# Side-chain choices for a minibinder against a LuxR family regulator

The surface covered by this binder was a largely helical patch on a LuxR family regulatory protein from Mycobacteriales. Alanine, valine, isoleucine and leucine side chains gave it a nonpolar character, with polar and charged groups close by.

Target sequence, possibly a single domain of the protein: MSTTLNHLLHRPHAPRPRITAATAALQAPVARPALIRPTLSAREIEVLLRWLHCDSKSAVAADMYLSLGTVNTHLARIRAKYAQVGRAAPTKAALVARAVQDGLISIDEL

Starting minibinder, 72 residues: PPSPAEALELRRRRTRASFERHARRWRRQGLTEIDIEALRDIVEDYVLAAEFEVFRALMRVISKLAREVAAQ

The predicted pose of the binder on its target:
Amino acid sequence: MSTTLNHLLHRPHAPRPRITAATAALQAPVARPALIRPTLSAREIEVLLRWLHCDSKSAVAADMYLSLGTVNTHLARIRAKYAQVGRAAPTKAALVARAVQDGLISIDEL
Amino acid sequence: PPSPAEALELRRRRTRASFERHARRWRRQGLTEIDIEALRDIVEDYVLAAEFEVFRALMRVISKLAREVAAQ
């Protein structure tokens, strides 16, 4: 009676572990073990990604319902954490590069 | 006509040269050597992977940001 599964489960999402080609692409940075990733909080990652998609810090503040001072504090912490691991990112351009290197964003999103 | 491998290697060389031309301009616009080294590292990964469309997208994005740096 195991045949019933095929017809009643119209299309099981084969739960293919995402340990496939996508994980291999993420493991490309692992093929470069010298890259030490900073330990960013979930909030810092959110602020970073919003800033990479916005033209100004004021736009980030408005979009996230934060003060400009709070946005600046998060960005300063992000930059300090990158510098702490020897991957300083003093400009938005450097942060784009670091975020792409670390798999936080695809360049096609920008 | 060049073989596929020769064509790929020529495109890799041209892509690296294109990056260095961008880098020279970006330095004048205010990007640091830290910026340039980070960008070169990722460009090389994309060159080796033959991801030339990603390279072009990256050049576009970074050049826009470099113009914004220069305008400050």
């Amino acid at each position: 009676m195991s045949t019933t599964l095929n017809h009643l489960l119209h299309r099981p999402h084969a739960p293919r572990p995402r340990i496939t080609a996508a994980t291999a692409a993420l493991q490309a940075p692992v093929a470069r073990p010298a890259l030490i990733r900073p330990t960013l909080s979930a909030r810092e990652i959110e602020v970073l990604l919003r800033w990479l998609h916005c033209d100004s810090k004021s736009a980030v503040a408005a979009d996230m319902y934060l003060s400009l001072g709070t946005v600046n504090t998060h960005l300063a912490r992000i930059r300090a954490k990158y510098a702490q691991v020897g991957r300083a990112a003093p400009t938005k351009a450097a942060l784009v590069a670091r975020a792409v290197q670390d798999g936080l964003i695809s360049i096609d999103e920008l | 006509p060049p073989s596929p491998a020769e064509a790929l290697e020529l495109r890799r060389r041209r892509t690296r040269a294109s990056f260095e031309r961008h880098a020279r301009r970006w330095r004048r616009q205010g990007l640091t050597e830290i910026d340039i080294e980070a960008l070169r590292d990722i460009v090389e990964d994309y060159v080796l992977a033959a991801e030339f469309e990603v390279f072009r997208a990256l050049m576009r994005v970074i050049s826009k940001l470099a113009r914004e740096v220069a305008a400050q």

All structures and outcomes here were computed rather than measured, with changes in binding inferred from each variant's predicted interface.

At the start, the binder's second helix ran past target Thr91, Ala97, Val100 and Gln101, while its third helix covered target Lys92, Ala93, Val96, Ile107 and Leu110. Each design added substitutions to the template, meaning the best design up to that point.

## Asp35Val + Tyr46Gln

Asp35Val + Tyr46Gln was likely a major setback. In the template, Asp35 hydrogen-bonded to target Thr91, and Tyr46 rested against target Val100. Valine cannot form that side-chain bond, and glutamine offers less nonpolar surface than tyrosine. The variant could not be placed reliably on the target, and either substitution could have been responsible. Neither was kept.

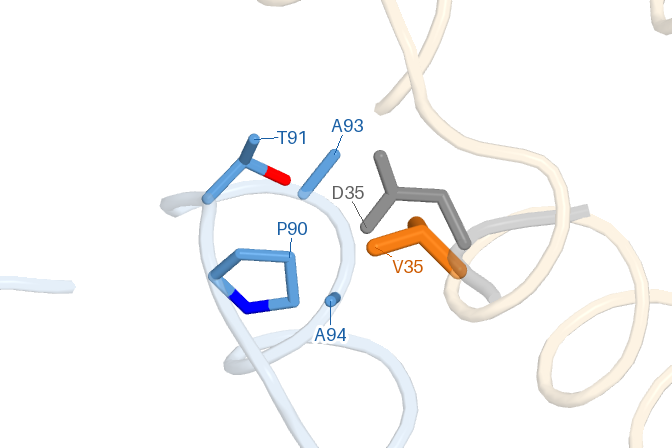
Asp35Val overlaid on the template's pose, with the old side chain gray, the new one orange, and target Pro90, Thr91, Ala93 and Ala94 blue. The close-ups each come from a single predicted structure, whose polar contacts are dashed; the text follows the consensus of the predictions, so the two can differ.

## Phe55Tyr

The prediction for Phe55Tyr was essentially unaltered binding. Neither ring made lasting contact with the target from this third-helix position, so the added hydroxyl had no obvious partner there. The binder shifted, and its Asp45 lost a salt bridge to target Arg32 at no apparent net cost. The starting design remained the template.

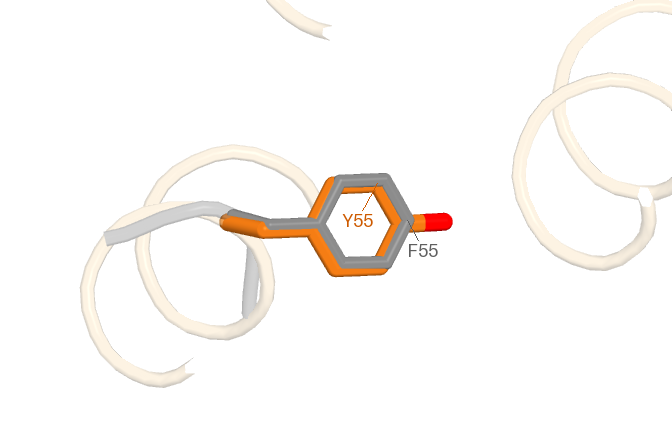
Phe55Tyr, with the template overlaid on the new pose and no target residue near enough to draw.

## Asp45Gln + Ala57Trp

The Asp45Gln + Ala57Trp variant was predicted to associate far less readily than the template and was dropped. Glutamine removed the charge that had paired with target Arg32, while tryptophan put a large ring where alanine had touched target Ile107. No dependable binding arrangement emerged. Because the previous design had tolerated losing that salt bridge, crowding by tryptophan was a plausible cause, though it was not tested alone.

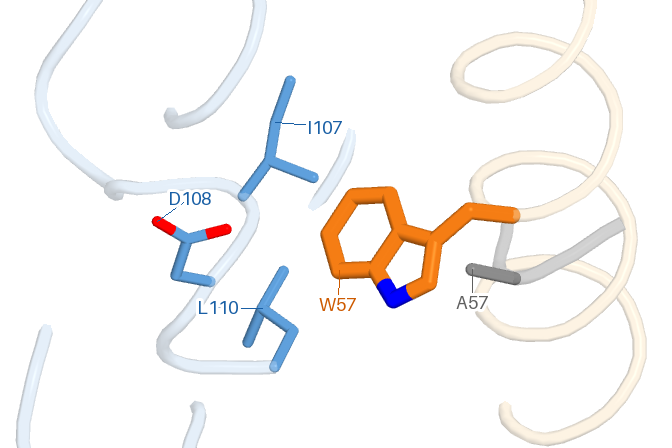
Ala57Trp beside target Ile107, Asp108 and Leu110.

## Val54Lys

The binder carrying Val54Lys far outperformed the template in predicted binding. On the third helix, valine had only grazed target Ile107. Lysine lay against that residue, hydrogen-bonded to target Ser106 and formed a salt bridge with target Asp108. Its long hydrocarbon stem and charged tip probably suited a spot where nonpolar and acidic side chains were neighbours. This design became the template.

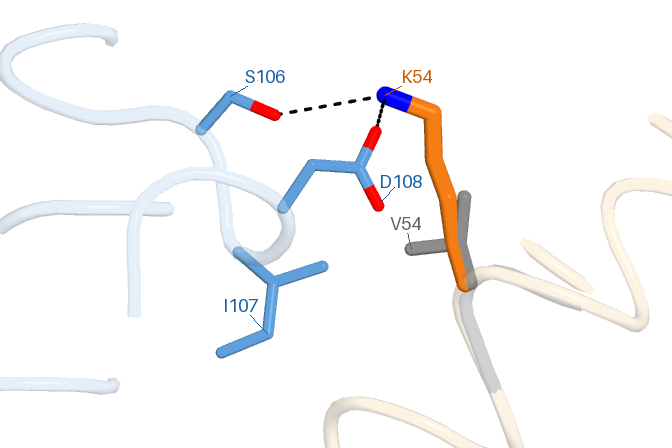
Val54Lys near target Ser106, Ile107 and Asp108, with the earlier binder overlaid on the new pose.

## Ala57Lys

With Ala57Lys, predicted affinity stayed about level with the template's. Lysine preserved alanine's contact with target Ile107 and also reached target Leu110. As the binder moved, its Glu68 was no longer close to the like charge of target Asp55. Both changes looked helpful on chemical grounds, yet they brought no clear gain, and the substitution was not retained.

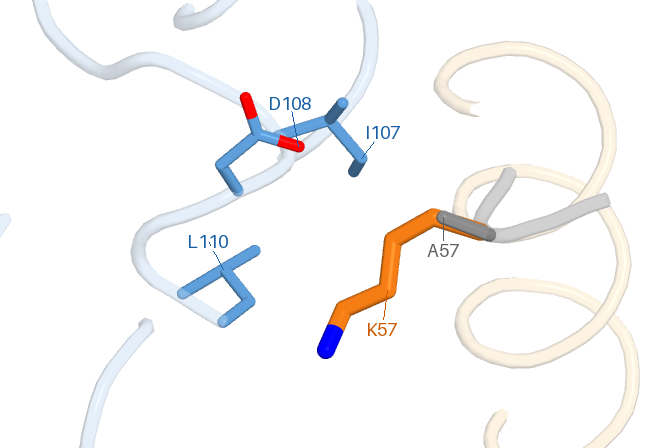
Ala57Lys alongside target Ile107, Asp108 and Leu110.

## Ala38Met + Ile62Tyr

Next to the template, the Ala38Met + Ile62Tyr variant was predicted to bind better. Binder Ala38 had only skimmed target Ala97, Arg98 and Gln101, whereas methionine settled against target Ala94, Ala97 and Arg98. On the third helix, tyrosine kept isoleucine's contacts with target Ala93 and Val96 and added hydrogen bonds to the backbone of Ala93 and Ala97.

Small alanine side chains leave a helix accessible, which may have suited both longer replacements, although their contributions could not be separated. The binder shifted, bringing Ala57 against target Asp108 while parting Ile34 from target Ala88 and Asp35 from target Thr91. Both substitutions joined Val54Lys in the template.

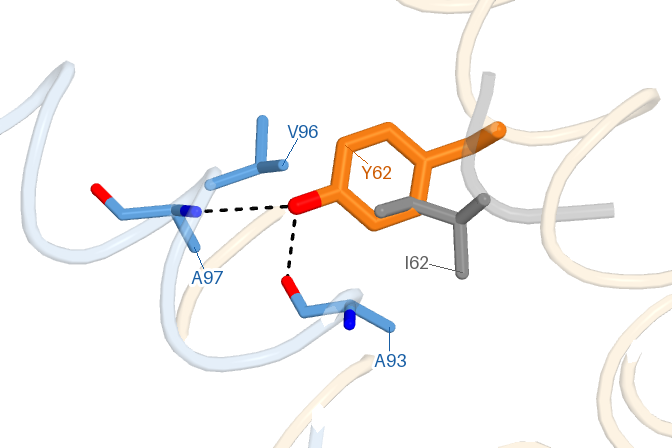
Ile62Tyr with target Ala93, Val96 and Ala97.

## Ile42Val + Ala57Lys

Ile42Val + Ala57Lys was likely a step backward and was not carried forward. Valine, one carbon smaller than isoleucine, still touched target Ala97 and Gln101 but no longer reached Val100. Lysine traded alanine's packing against target Ile107 and Asp108 for a salt bridge to Asp108. New contacts elsewhere, including a salt bridge from binder Glu68 to target Lys92, did not compensate. Ala57Lys had been neutral on an earlier template, which pointed tentatively to the shorter residue at position 42.

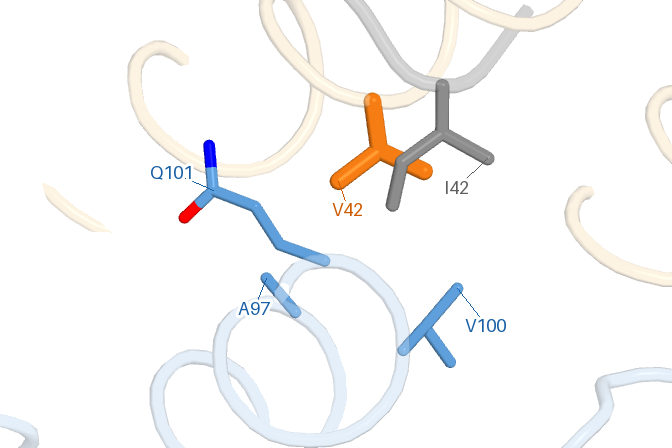
Ile42Val next to target Ala97, Val100 and Gln101.

## Tyr62Met + Leu65Met

Modelling of Tyr62Met + Leu65Met indicated severely impaired binding, so the template stood. Binder Met62 still touched target Ala93 and Val96, and Met65 preserved leucine's contacts with target Lys92, Ala93 and Val96. The clearest loss was tyrosine's hydrogen bonding to the target backbone. That may explain the decline, but the flexibility of the methionines or the shifted pose could also have contributed.

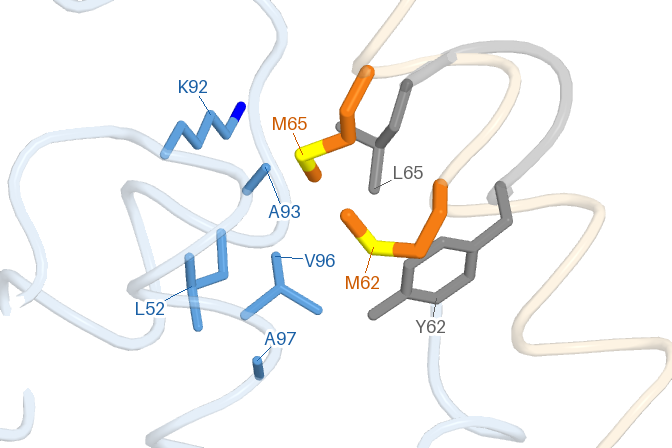
Tyr62Met + Leu65Met among target Leu52, Lys92, Ala93, Val96 and Ala97.

## Ile42His + Leu58Ala

The Ile42His + Leu58Ala variant was expected to associate less readily than the template. Histidine still met target Ala97, Val100 and Gln101, and alanine still met target Ile107, but a polar ring and a lone methyl group probably covered these surfaces less well. The binder also moved: Asp35 regained its bond to target Thr91, while Met38 lost target Ala97 and Tyr62 lost its bond to target Ala93. Both substitutions were set aside.

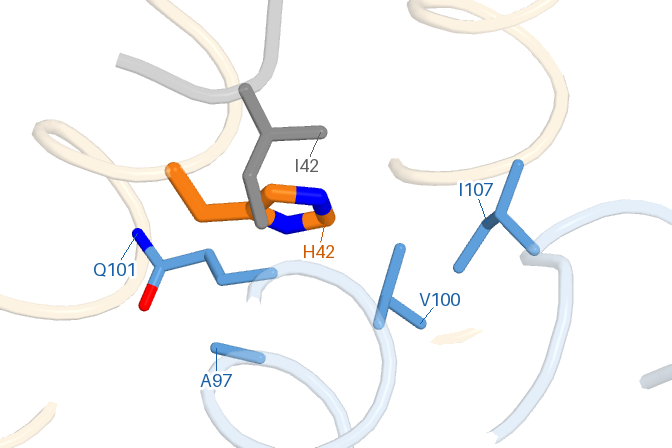
Ile42His near target Ala97, Val100, Gln101 and Ile107.

## Val61Tyr

The binder carrying Val61Tyr outperformed the template in modelled binding. Tyrosine kept valine's contacts with target Ile107 and Leu110, extended to Val96 and hydrogen-bonded to the backbone of target Leu52. The ring apparently spanned the nonpolar patch and delivered its hydroxyl to a partner beyond it.

In the adjusted pose, binder Leu31 and Asp35 touched target Ala93, and Asp35 bonded to target Thr91. Binder Lys64 gave up its salt bridge to target Asp55, and Ala57 left target Asp108. Val61Tyr was added to the template.

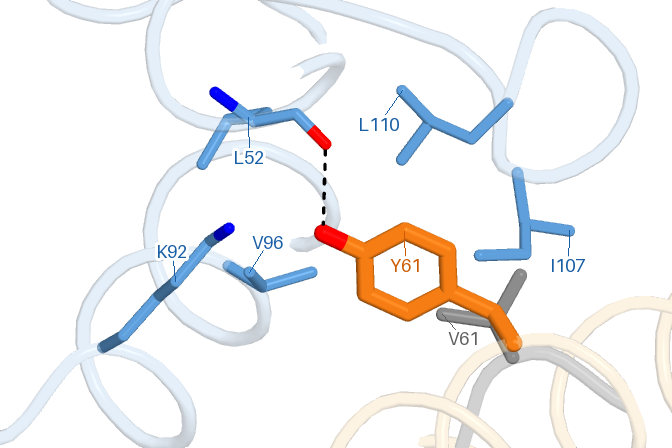
Val61Tyr with target Leu52, Lys92, Val96, Ile107 and Leu110.

## Tyr62Trp

With Tyr62Trp, predicted affinity fell far below the template's. Tryptophan lay against target Ala93, Val96 and Ala97 but made none of tyrosine's backbone hydrogen bonds. The binder shifted, separating Leu31 from target Ala93 and breaking the salt bridge from Asp45 to target Arg32. Aromatic character alone seemed insufficient here, with tyrosine's size and hydroxyl both plausibly mattering. Tyr62 stayed.

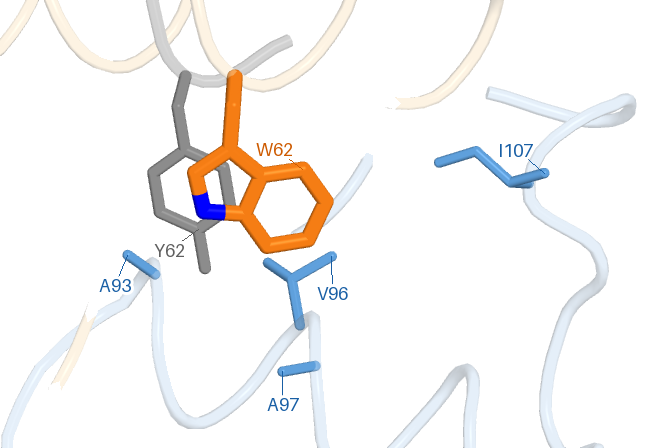
Tyr62Trp beside target Ala93, Val96, Ala97 and Ile107.

## Leu31Val + Met38Tyr

Compared with the template, the Leu31Val + Met38Tyr variant was computed to bind far worse and was discarded. Leu31 had reached target Ala93 from a binder loop, but the shorter valine found no stable contact. Tyrosine at position 38 kept target Arg98 while losing Ala94 and Ala97, perhaps because a rigid ring could not follow the surface as methionine had. Either loss of alanine coverage could have mattered.

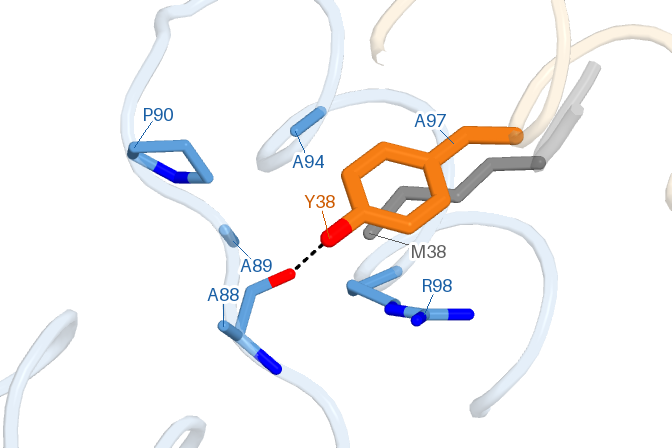
Met38Tyr near target Ala88, Pro90, Ala94, Ala97 and Arg98.

## Asp35Trp + Leu58Phe

Asp35Trp + Leu58Phe was likely a severe setback, and the template was unchanged. Binder Asp35 had bonded to target Thr91 and touched Ala93, while binder Leu58 had leaned on target Ile107. Both replacements added aromatic bulk and may have crowded the interface. With no trustworthy placement of the variant, its contacts could not settle the cause.

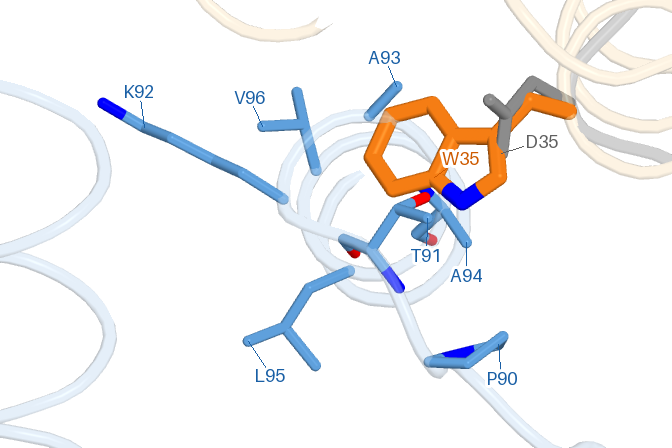
Asp35Trp overlaid on the template's pose, beside the target stretch from Pro90 to Val96.

## Asp35Ile

The prediction for Asp35Ile was greatly impaired binding. Isoleucine still touched target Ala93 but could not hydrogen-bond to Thr91. Elsewhere, binder Leu31, Leu65 and Glu68 lost their packing against target Ala93, Lys92 and Asp55, respectively. As a lone substitution, this gave more direct evidence that position 35 favored a polar group, and aspartate was retained.

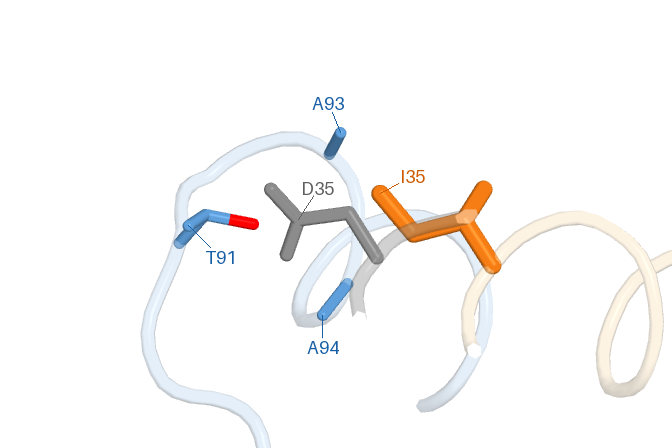
Asp35Ile with target Thr91, Ala93 and Ala94.

## Leu65Asp

The Leu65Asp variant was predicted to associate much less readily than the template and was not kept. Leucine had covered target Lys92 and Ala93, whereas aspartate held no consistent contact, even with the positively charged lysine. The site probably called for nonpolar packing more than an opposite charge. Binder Val69 moved onto target Ala93, but other contacts disappeared, including the bond from Tyr61 to target Leu52.

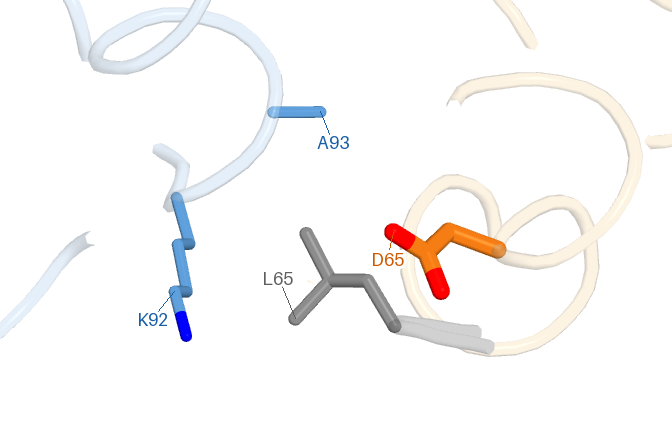
Leu65Asp next to target Lys92 and Ala93.

## Leu31Trp

The binder carrying Leu31Trp fell far short of the template in predicted binding. Despite its size, tryptophan only brushed target Ala93, where leucine had packed. The pose changed, and binder Asp35 lost both target Thr91 and Ala93, suggesting that a bulky loop residue disturbed the nearby helix contact. Leu31 remained.

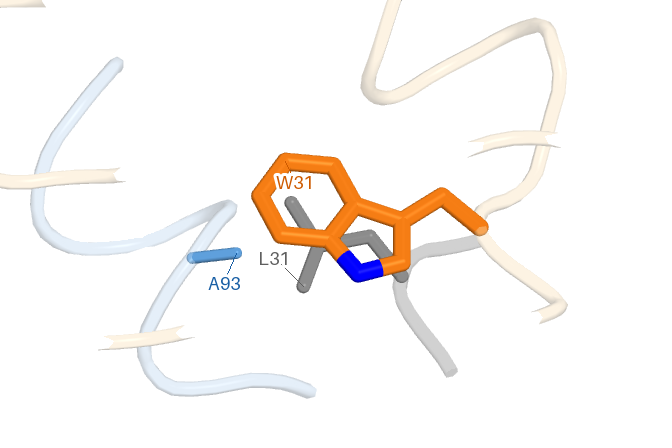
Leu31Trp beside target Ala93.

## Asp35Asn + Glu68Asp

With Asp35Asn + Glu68Asp, computed affinity was diminished relative to the template. Asparagine exchanged the bond to target Thr91 for bonds to the backbone of target Ala93 and Ala94, and binder Leu31 lost its contact with Ala93. The shorter Asp68 no longer packed against target Asp55 but stayed near its negative charge. Either conservative change could have carried the cost, and neither was adopted.

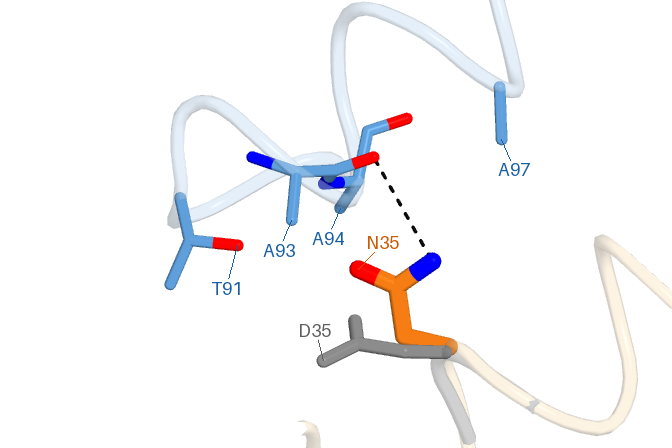
Asp35Asn near target Thr91, Ala93, Ala94 and Ala97, with the template overlaid on the new pose.

## Ala38Met + Val54Lys + Val61Tyr + Ile62Tyr

The best design overall carried these four substitutions. It was predicted to bind far better than the start, and its interface was modelled with confidence.

Final sequence: PPSPAEALELRRRRTRASFERHARRWRRQGLTEIDIEMLRDIVEDYVLAAEFEKFRALMRYYSKLAREVAAQ

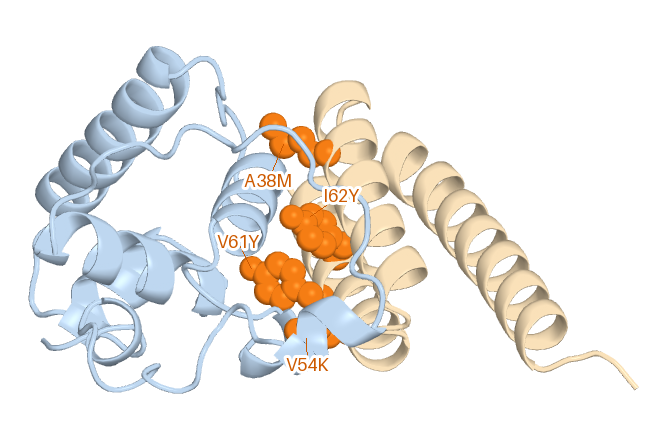
The whole final complex, with the target pale blue, the binder pale orange and the side chains that differ from the start as orange spheres.

## What the predictions favored for this target

The predictions favored nonpolar coverage combined with well-placed polar groups. Tyrosines at binder positions 61 and 62 supplied both, resting against target Val96 while bonding to the target backbone. Lysine suited position 54 beside target Ile107 and Asp108, although only its packing persisted in the final complex. Aspartate was preferred at position 35, facing target Thr91. Medium-sized nonpolar binder residues covered much of the rest: Leu31 and Leu65 at target Ala93, Met38 and Ile42 around target Ala97, and Leu58 at target Ile107. The evidence for positions 38, 42 and 58 came only from paired substitutions.

The clearest things to avoid were tryptophan at binder position 31 or 62, a nonpolar replacement for Asp35, and aspartate in place of Leu65. Designs that shortened the nonpolar contact residues also fared worse in prediction, though always alongside another change. Extra contacts or salt bridges did not by themselves ensure better predicted binding.